Client: The target is a thioredoxin family protein from Mycoplasmatota: MSTKIKETTKSGIFPAITNDKQALVVFHQKNCGACIMLEPVLEKLVEKKDVVVYKVDIHNDMEYTREVGIQGTPTILVYEFGKLVNTLVGYRSLDQLLKAL

The starting nanobody, numbered sequentially along its chain, is: QVQLVESGGGLVQAGGSLRLSCAASGSTDNIGLIGWYRQAPGKQRELVAAIVDGRIKSYADSVKGRFTISRGNAKNTVYLQMNSLSVEDTAVYYCAAIREDSEPMSSFGPDADYWGQGTQVTVSS

Modelled complex:
């Protein structure tokens, strides 16, 4: 896992995310095949772009998961300097993620 | 559109080994993940091992170092080599495949587009 991809919880994201030009918050879970498909995509993304990825296992922060209203995994929140600018539900290819940034 | 057929299950003593096979047929061009899930009695079906994009291997923590997933050379076959088996590995094992455009899981259940019928693995002590 790249040093730009961090497994964490809400407290490890805020307020740190306000210093990130671009960041993703990716909600995932263990028995999620689409989440596993997304992992190599995220690794390639951080190699091509100056983006930080915060991964949240929904079972490790159920309160934050509920606050956001997560209804499926993976769910990708796109932030710019700490402001939410897009929400992507489901698996995305690298090309699709690059277009959404 | 995709059919998955498992084989190789059975009864094995603890400490033993078993090799499962999954034959995939049909419209396999858009498969982003193929792998193995298992379901023990009274438990949720869990992902065990998977191949992503035909080359990247992923394993559940509970099987790392003991199980190996691999592909057949010239055919649509995926294998799961299971070594150092224990009674906790007793389950029905399902081959599963996920399309590259699959929708996310709507809850905490399994998220595969295609499932085999399952093969029983029983580990005796």
């Amino acid at each position: 896992m790249s040093t730009k991809i961090k497994e964490t919880t809400k407290s490890g994201i805020f307020p740190a995310i306000t210093n990130d030009k671009q960041a993703l918050v990716v909600f995932h879970q263990k028995n999620c095949g689409a989440c596993i498909m997304l992992e190599p995509v995220l690794e390639k993304l951080v190699e091509k772009k100056d983006v930080v990825v915060y991964k949240v296992d929904i079972h490790n922060d159920m309160e934050y998961t509920r606050e956001v209203g997560i209804q499926g995994t993976p769910t990708i929140l796109v932030y710019e300097f700490g402001k939410l600018v897009n929400t992507l539900v489901g698996y995305r290819s690298l090309d699709q993620l690059l277009k959404a940034l | 559109q995709v059919q998955l057929v498992e084989s190789g299950g059975g009864l094995v003593q603890a400490g033993g080994s078993l090799r499962l096979s999954c034959a995939a047929s049909g419209s396999t061009d858009n498969i982003g993940l193929i792998g193995w899930y298992r379901q023990a009695p009274g438990k949720q079906r869990e992902l065990v091992a998977a191949i992503v994009d035909g080359r990247i291997k992923s394993y559940a923590d509970s099987v790392k170092g003991r199980f190996t997933i691999s592909r057949g050379n010239a055919k649509n076959t995926v294998y799961l080599q299971m070594n150092s088996l224990s009674v906790e590995d007793t389950a029905v094992y399902y081959c599963a495949a996920i399309r590259e455009d699959s929708e996310p899981m709507s809850s905490f259940g399994p998220d595969a587009d295609y499932w085999g019928q399952g093969t029983q693995v029983t580990v005796s002590s």

Consultant: Every structure and outcome here is a model's prediction, not a laboratory measurement.

Client: What do I98F, R99Y and E100D do in the binder's CDR3? Ile98 rests against target Gly33 and Met37, while Arg99 and Glu100 only graze the target.

Consultant: The mutant ranks far worse than the start, which stays the parent. The new residues keep the same partners, so the contacts do not explain so large a loss.

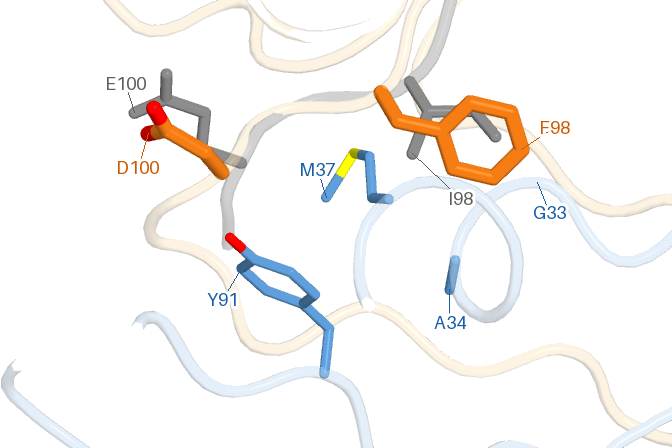
I98F and E100D near target Gly33, Met37 and Tyr91, with old side chains gray, new ones orange and target residues blue. In every panel, a dashed line is a polar contact in that particular model; the text follows the consensus of the predictions, so the two can differ.

Client: What about P104K, M105V and S106Q? Binder Pro104 contacts target Gly72, Val89 and Gly90; Met105 touches Cys32 and pairs backbones with Thr73; Ser106 skims Gln71 and Gly72.

Consultant: A predicted gain, making this the parent. The pose shifts: Lys104 touches target Ala34 and pairs backbones with Tyr91, while Val105 covers Gly72, Thr73 and Val89. Gln106 takes over the Thr73 pairing, touches Cys32, and hydrogen-bonds to Gln29 and Asn31. Binder Glu103 gains a salt bridge with target Arg92. Anchoring the loop at more points probably helps, though no single mutation can be credited.

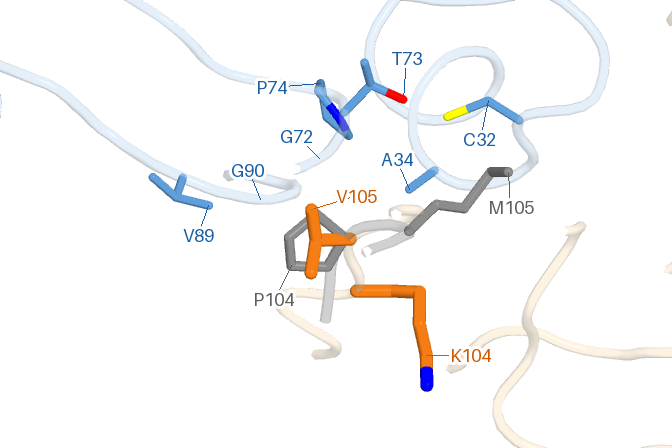
P104K and M105V among target Cys32, Ala34, Thr73 and Val89.

Client: And S58N, E103Q and F108N? Binder Ser58 touches target Ile36, Glu103 has that salt bridge, and Phe108 lacks a steady partner.

Consultant: This ranks better and becomes the parent. Asn58 still meets Ile36, Gln103 lies against Arg92 without the charge pairing, and Asn108 has no lasting contact. The salt bridge appears dispensable, but the gain is unexplained.

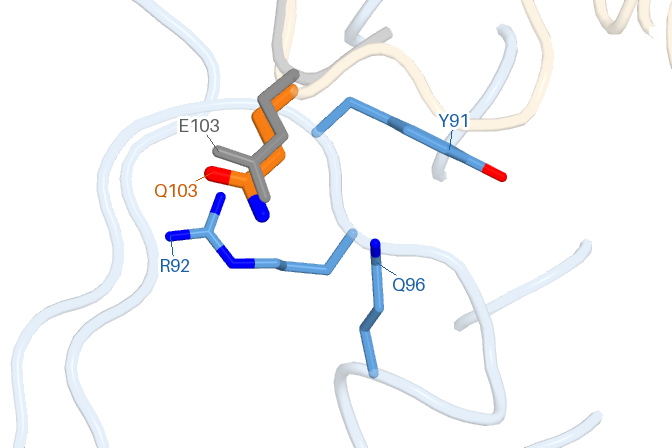
E103Q beside target Tyr91, Arg92 and Gln96.

Client: How do E100V, K104Y and P110S fare? Binder Lys104 holds target Ala34 and Tyr91; Glu100 and Pro110 are peripheral.

Consultant: They are expected to hurt. Val100 and Ser110 stay peripheral, Tyr104 loses the backbone bond, and binder Asp53 loses its salt bridge to target Lys44. The aromatic ring may unseat the loop.

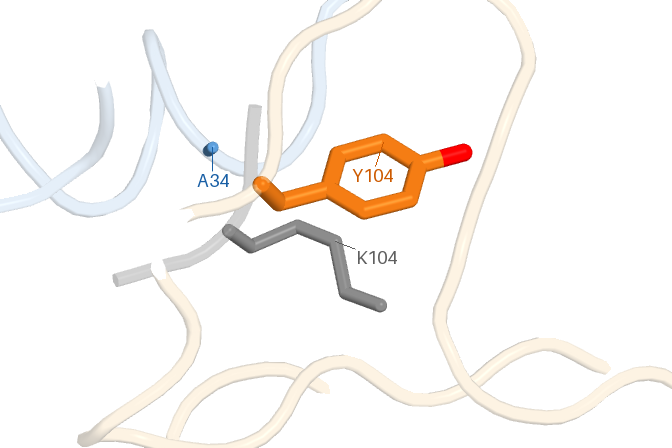
K104Y next to target Ala34.

Client: Consider K104N, V105I and S107D. Beside Lys104, binder Val105 covers target Gly72, Thr73 and Val89, and Ser107 hydrogen-bonds to the Gln71 backbone.

Consultant: That mutant ranks worse. Asn104 keeps the Tyr91 bond but leaves Ala34, Ile105 retains only Val89, and Asp107 loses the Gln71 bond. Isoleucine's extra carbon may fit less snugly, though it is not tested alone.

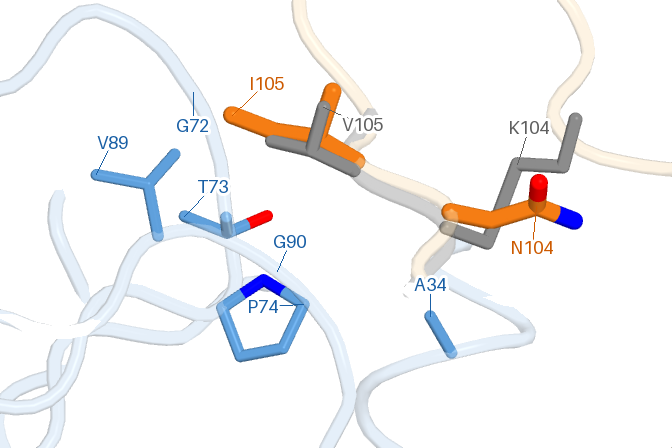
V105I and K104N near target Ala34, Gly72, Thr73 and Val89.

Client: What of I56F, N58T and Q103W? The old residues touch target Pro40, Ile36 and Arg92, respectively.

Consultant: A large predicted loss. The pose moves, with Phe56 spreading onto target Lys44 and Leu94, Thr58 leaving Ile36, and Trp103 settling on Val89 and Gly90. Binder Lys104 swaps its backbone partner from Tyr91 to Thr73, suggesting that the bulky rings push CDR3 out of register.

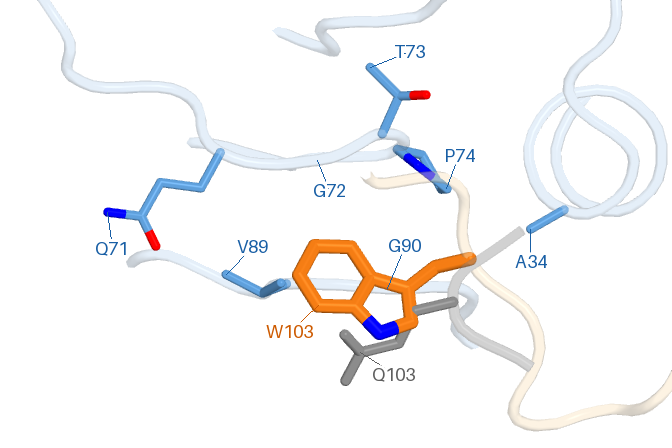
Q103W near target Thr73, Val89 and Gly90, with the parent overlaid on the mutant's pose.

Client: How about L33F, I98L and K104P? Binder Leu33, in CDR1, covers target Gly33, Ile36 and Met37; Ile98 shares that helix; Lys104 bonds to Tyr91.

Consultant: These are predicted to be deleterious. Phe33 and Leu98 keep the helix contacts, but Pro104 loses the Tyr91 bond and its neighbours shed contacts with target Arg92, Thr73 and Asn31. A loosened CDR3 may contribute.

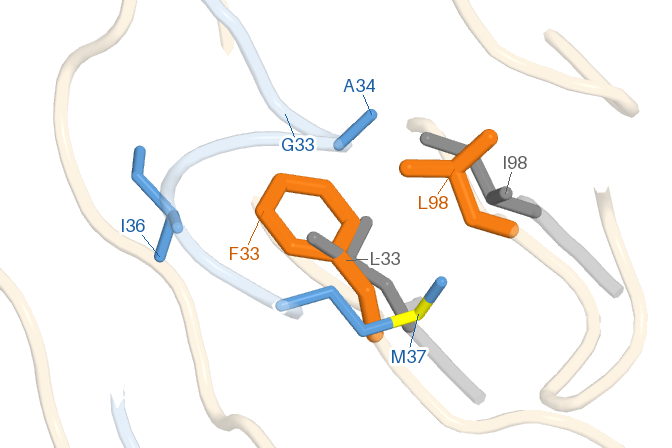
L33F and I98L against target Gly33, Ile36 and Met37.

Client: And V52K, Q106M and P110Q? Binder Val52 sits on target Ile36 and Met37, Gln106 bonds to Asn31 and Thr73, and Pro110 brushes Asn31.

Consultant: The mutant ranks far worse. It cannot be reliably placed on the target, so its contacts are unknown. Putting a charged lysine against hydrophobic residues is one plausible cause.

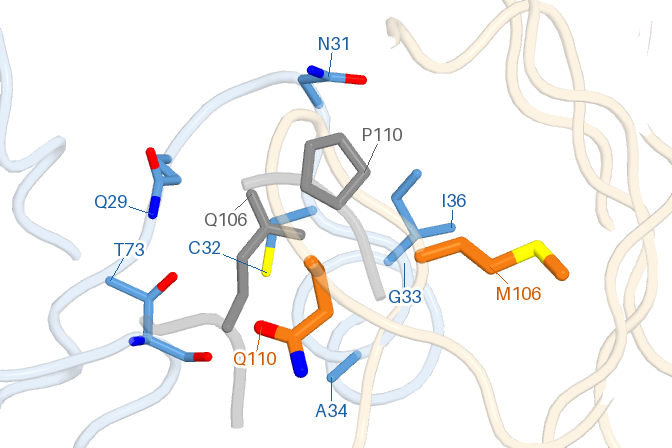
Q106M and P110Q overlaid on the parent's pose, near target Asn31, Cys32 and Thr73.

Client: What happens with L33R, N58M and Q103H? Binder Leu33 and Asn58 both meet target Ile36, and Gln103 meets Arg92.

Consultant: They are expected to hurt badly. Again no trustworthy arrangement emerges. Arginine may be costly to bury where leucine covered the nonpolar helix face.

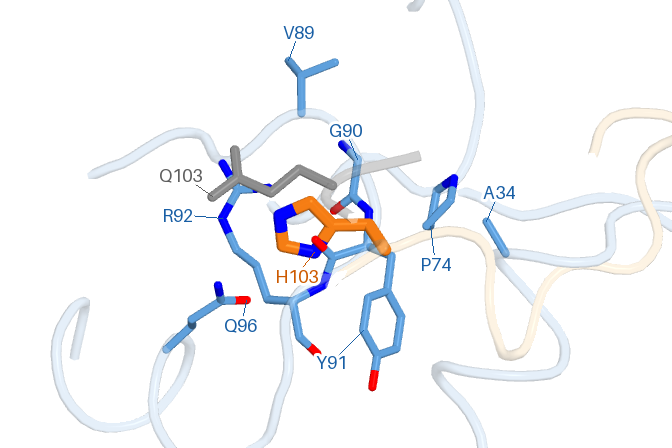
Q103H overlaid on the parent's pose, near target Tyr91, Arg92 and Gln96.

Client: Take E100L, K104R and Q106S. Binder Glu100 skims target Met37 and Tyr91, Lys104 touches Ala34, and Gln106 reaches the Asn31 backbone.

Consultant: The predicted loss is large. Leu100 stays marginal and both backbone pairings survive, but Arg104 leaves Ala34 and Ser106 misses Asn31, probably being too short. Binder Gln103 also comes off target Arg92.

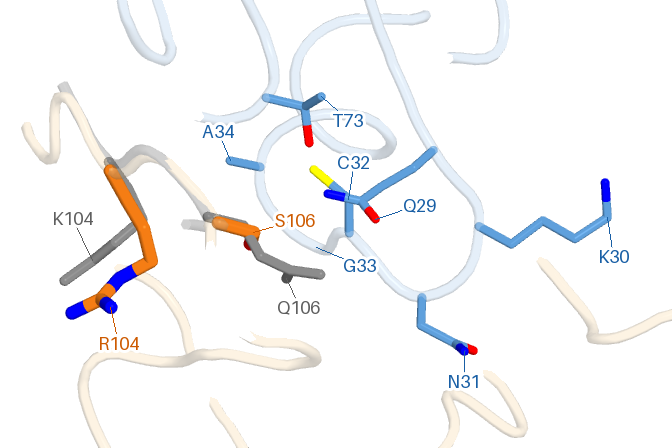
Q106S and K104R around target Gln29, Asn31, Ala34 and Thr73.

Client: What about Q103Y, Q106L and P110I? Binder Gln103 leans on target Arg92, Gln106 links Asn31, Cys32 and Thr73, and Pro110 grazes Asn31.

Consultant: Together they are predicted to be strongly deleterious. Tyr103 adds a hydrogen bond to target Gln96 and Ile110 meets Asn31, but Leu106, lacking a polar tip, turns toward Val89. Binder Lys104 loses both partners and Asp53 its salt bridge, which likely outweighs the additions.

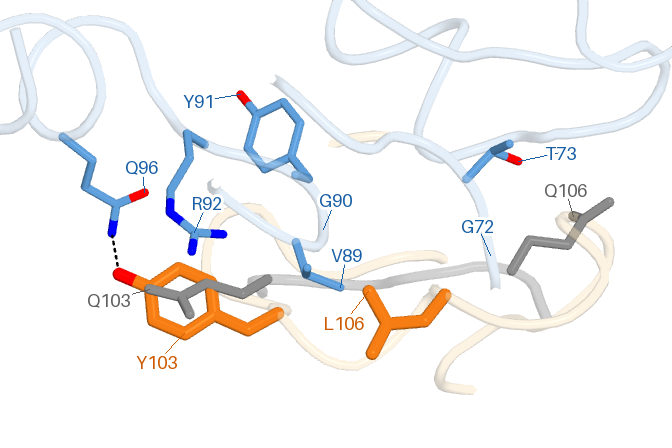
Q106L and Q103Y near target Thr73, Val89, Arg92 and Gln96.

Client: And E100D alone? Binder Glu100 lies at the fringe of target Met37 and Tyr91.

Consultant: It is predicted to be beneficial and is carried forward. Asp100 keeps the charge on a shorter chain and remains at the fringe, while binder Ser107 loses its bond to target Gln71. The contacts offer no reason for the gain.

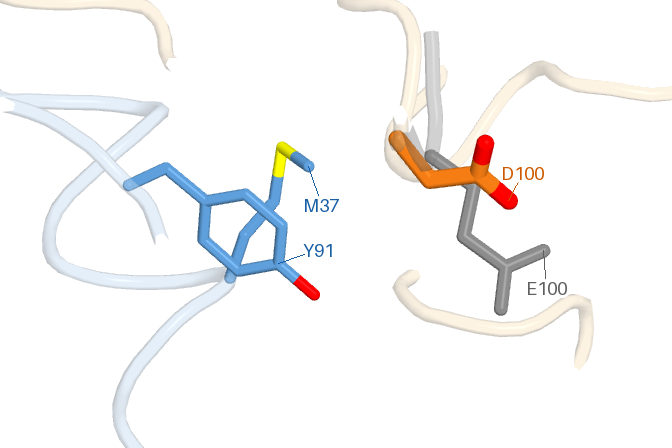
E100D beside target Met37 and Tyr91.

Client: How do Q103T, K104P and Q106G compare with this parent? The old residues' partners include target Arg92, Tyr91 and Asn31, respectively.

Consultant: They rank far worse. Thr103 keeps Arg92, and this time Pro104 keeps the Tyr91 bond. Gly106 holds target Thr73 but gives up Asn31 and Cys32, so the missing side chain and added flexibility are suspects.

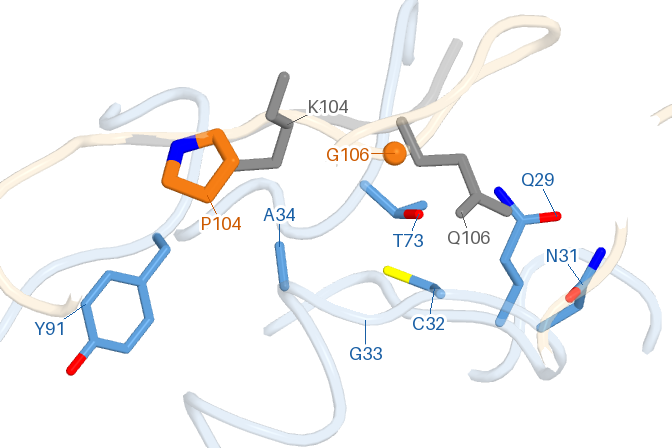
Q106G and K104P among target Asn31, Cys32, Thr73 and Tyr91.

Client: What does I98L do by itself? Binder Ile98 rests on target Gly33 and Met37.

Consultant: It is expected to hurt. Leu98 touches the same residues, but binder Lys104 leaves target Ala34, and a new salt bridge from binder Asp61 to target Lys30 apparently fails to compensate. Since these side chains are isomers, shape seems to matter here.

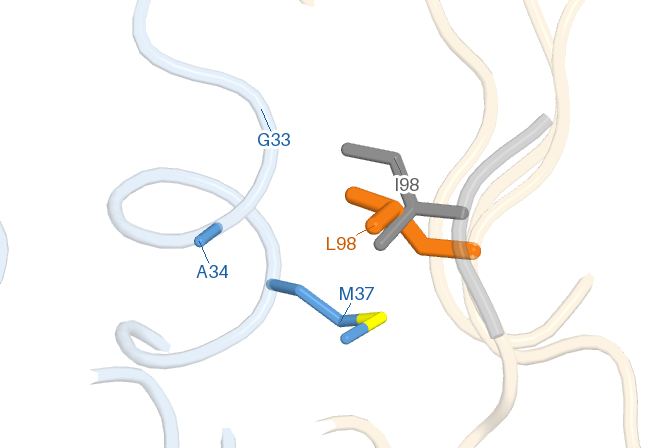
I98L against target Gly33, Ala34 and Met37.

Client: And L33Q, I98F and S107W? Binder Leu33 and Ile98 cover the target helix, while Ser107 now only brushes Gln71 and Gly72.

Consultant: A large loss is predicted. Gln33 hydrogen-bonds to target Gly33 but abandons Ile36, and Trp107 lies on Gln71 and Gly72. Phe98 reaches target Ala34 as binder Lys104 leaves it, which may reflect crowding.

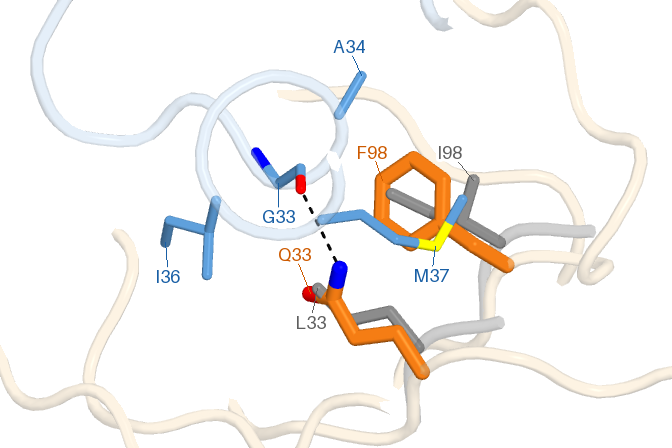
L33Q and I98F near target Gly33, Ala34, Ile36 and Met37.

Client: What of L33F, I98R and K104S? Binder Leu33 and Ile98 share target Gly33 and Met37, and Lys104 holds Ala34 and Tyr91.

Consultant: This mutant ranks far worse. Phe33 lacks the contact with target Ile36, Arg98 brings charge against Gly33, Ala34 and Met37, and Ser104 loses the Tyr91 bond. Both helix packing and loop anchoring probably suffer.

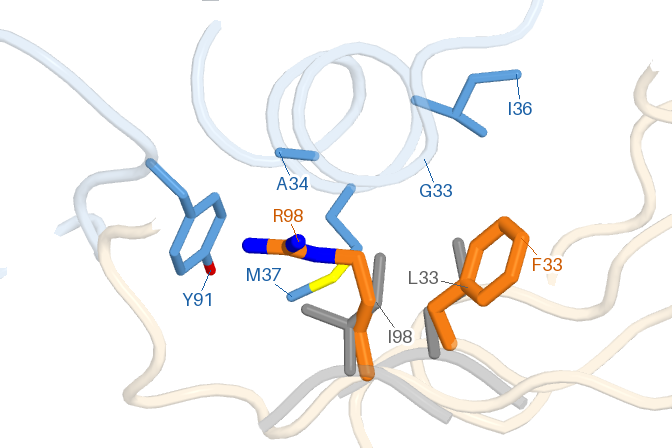
I98R and L33F around target Gly33, Ile36, Met37 and Tyr91.

Client: Which design ranks best overall?

Consultant: The one carrying S58N, E100D, E103Q, P104K, M105V, S106Q and F108N, which ranks far better than the start and has a confidently predicted interface: QVQLVESGGGLVQAGGSLRLSCAASGSTDNIGLIGWYRQAPGKQRELVAAIVDGRIKNYADSVKGRFTISRGNAKNTVYLQMNSLSVEDTAVYYCAAIRDDSQKVQSNGPDADYWGQGTQVTVSS

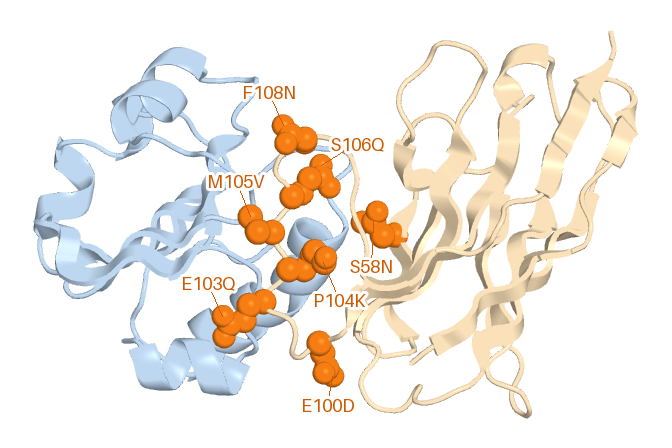
The whole final complex, with the target pale blue, the binder pale orange and side chains differing from the start as orange spheres.

Client: What does this target want from a binder?

Consultant: The predictions favor aliphatic side chains over the target's Gly33, Ile36, Met37 and Pro40: binder Leu33, Val52, Ile56 and Ile98. They also favor a CDR3 whose backbone pairs with target Tyr91 and Thr73, with Lys104 against Ala34, compact Val105 against Val89, and the long, polar Gln106 reaching Asn31. Neutral Gln103 suffices beside target Arg92, and aspartate outranks glutamate at binder position 100.

They disfavor leucine at binder position 98. Less certainly, because the mutations come in groups, they argue against charges or aromatic rings facing the helix, bulky rings at 103, and replacing Lys104 or Gln106.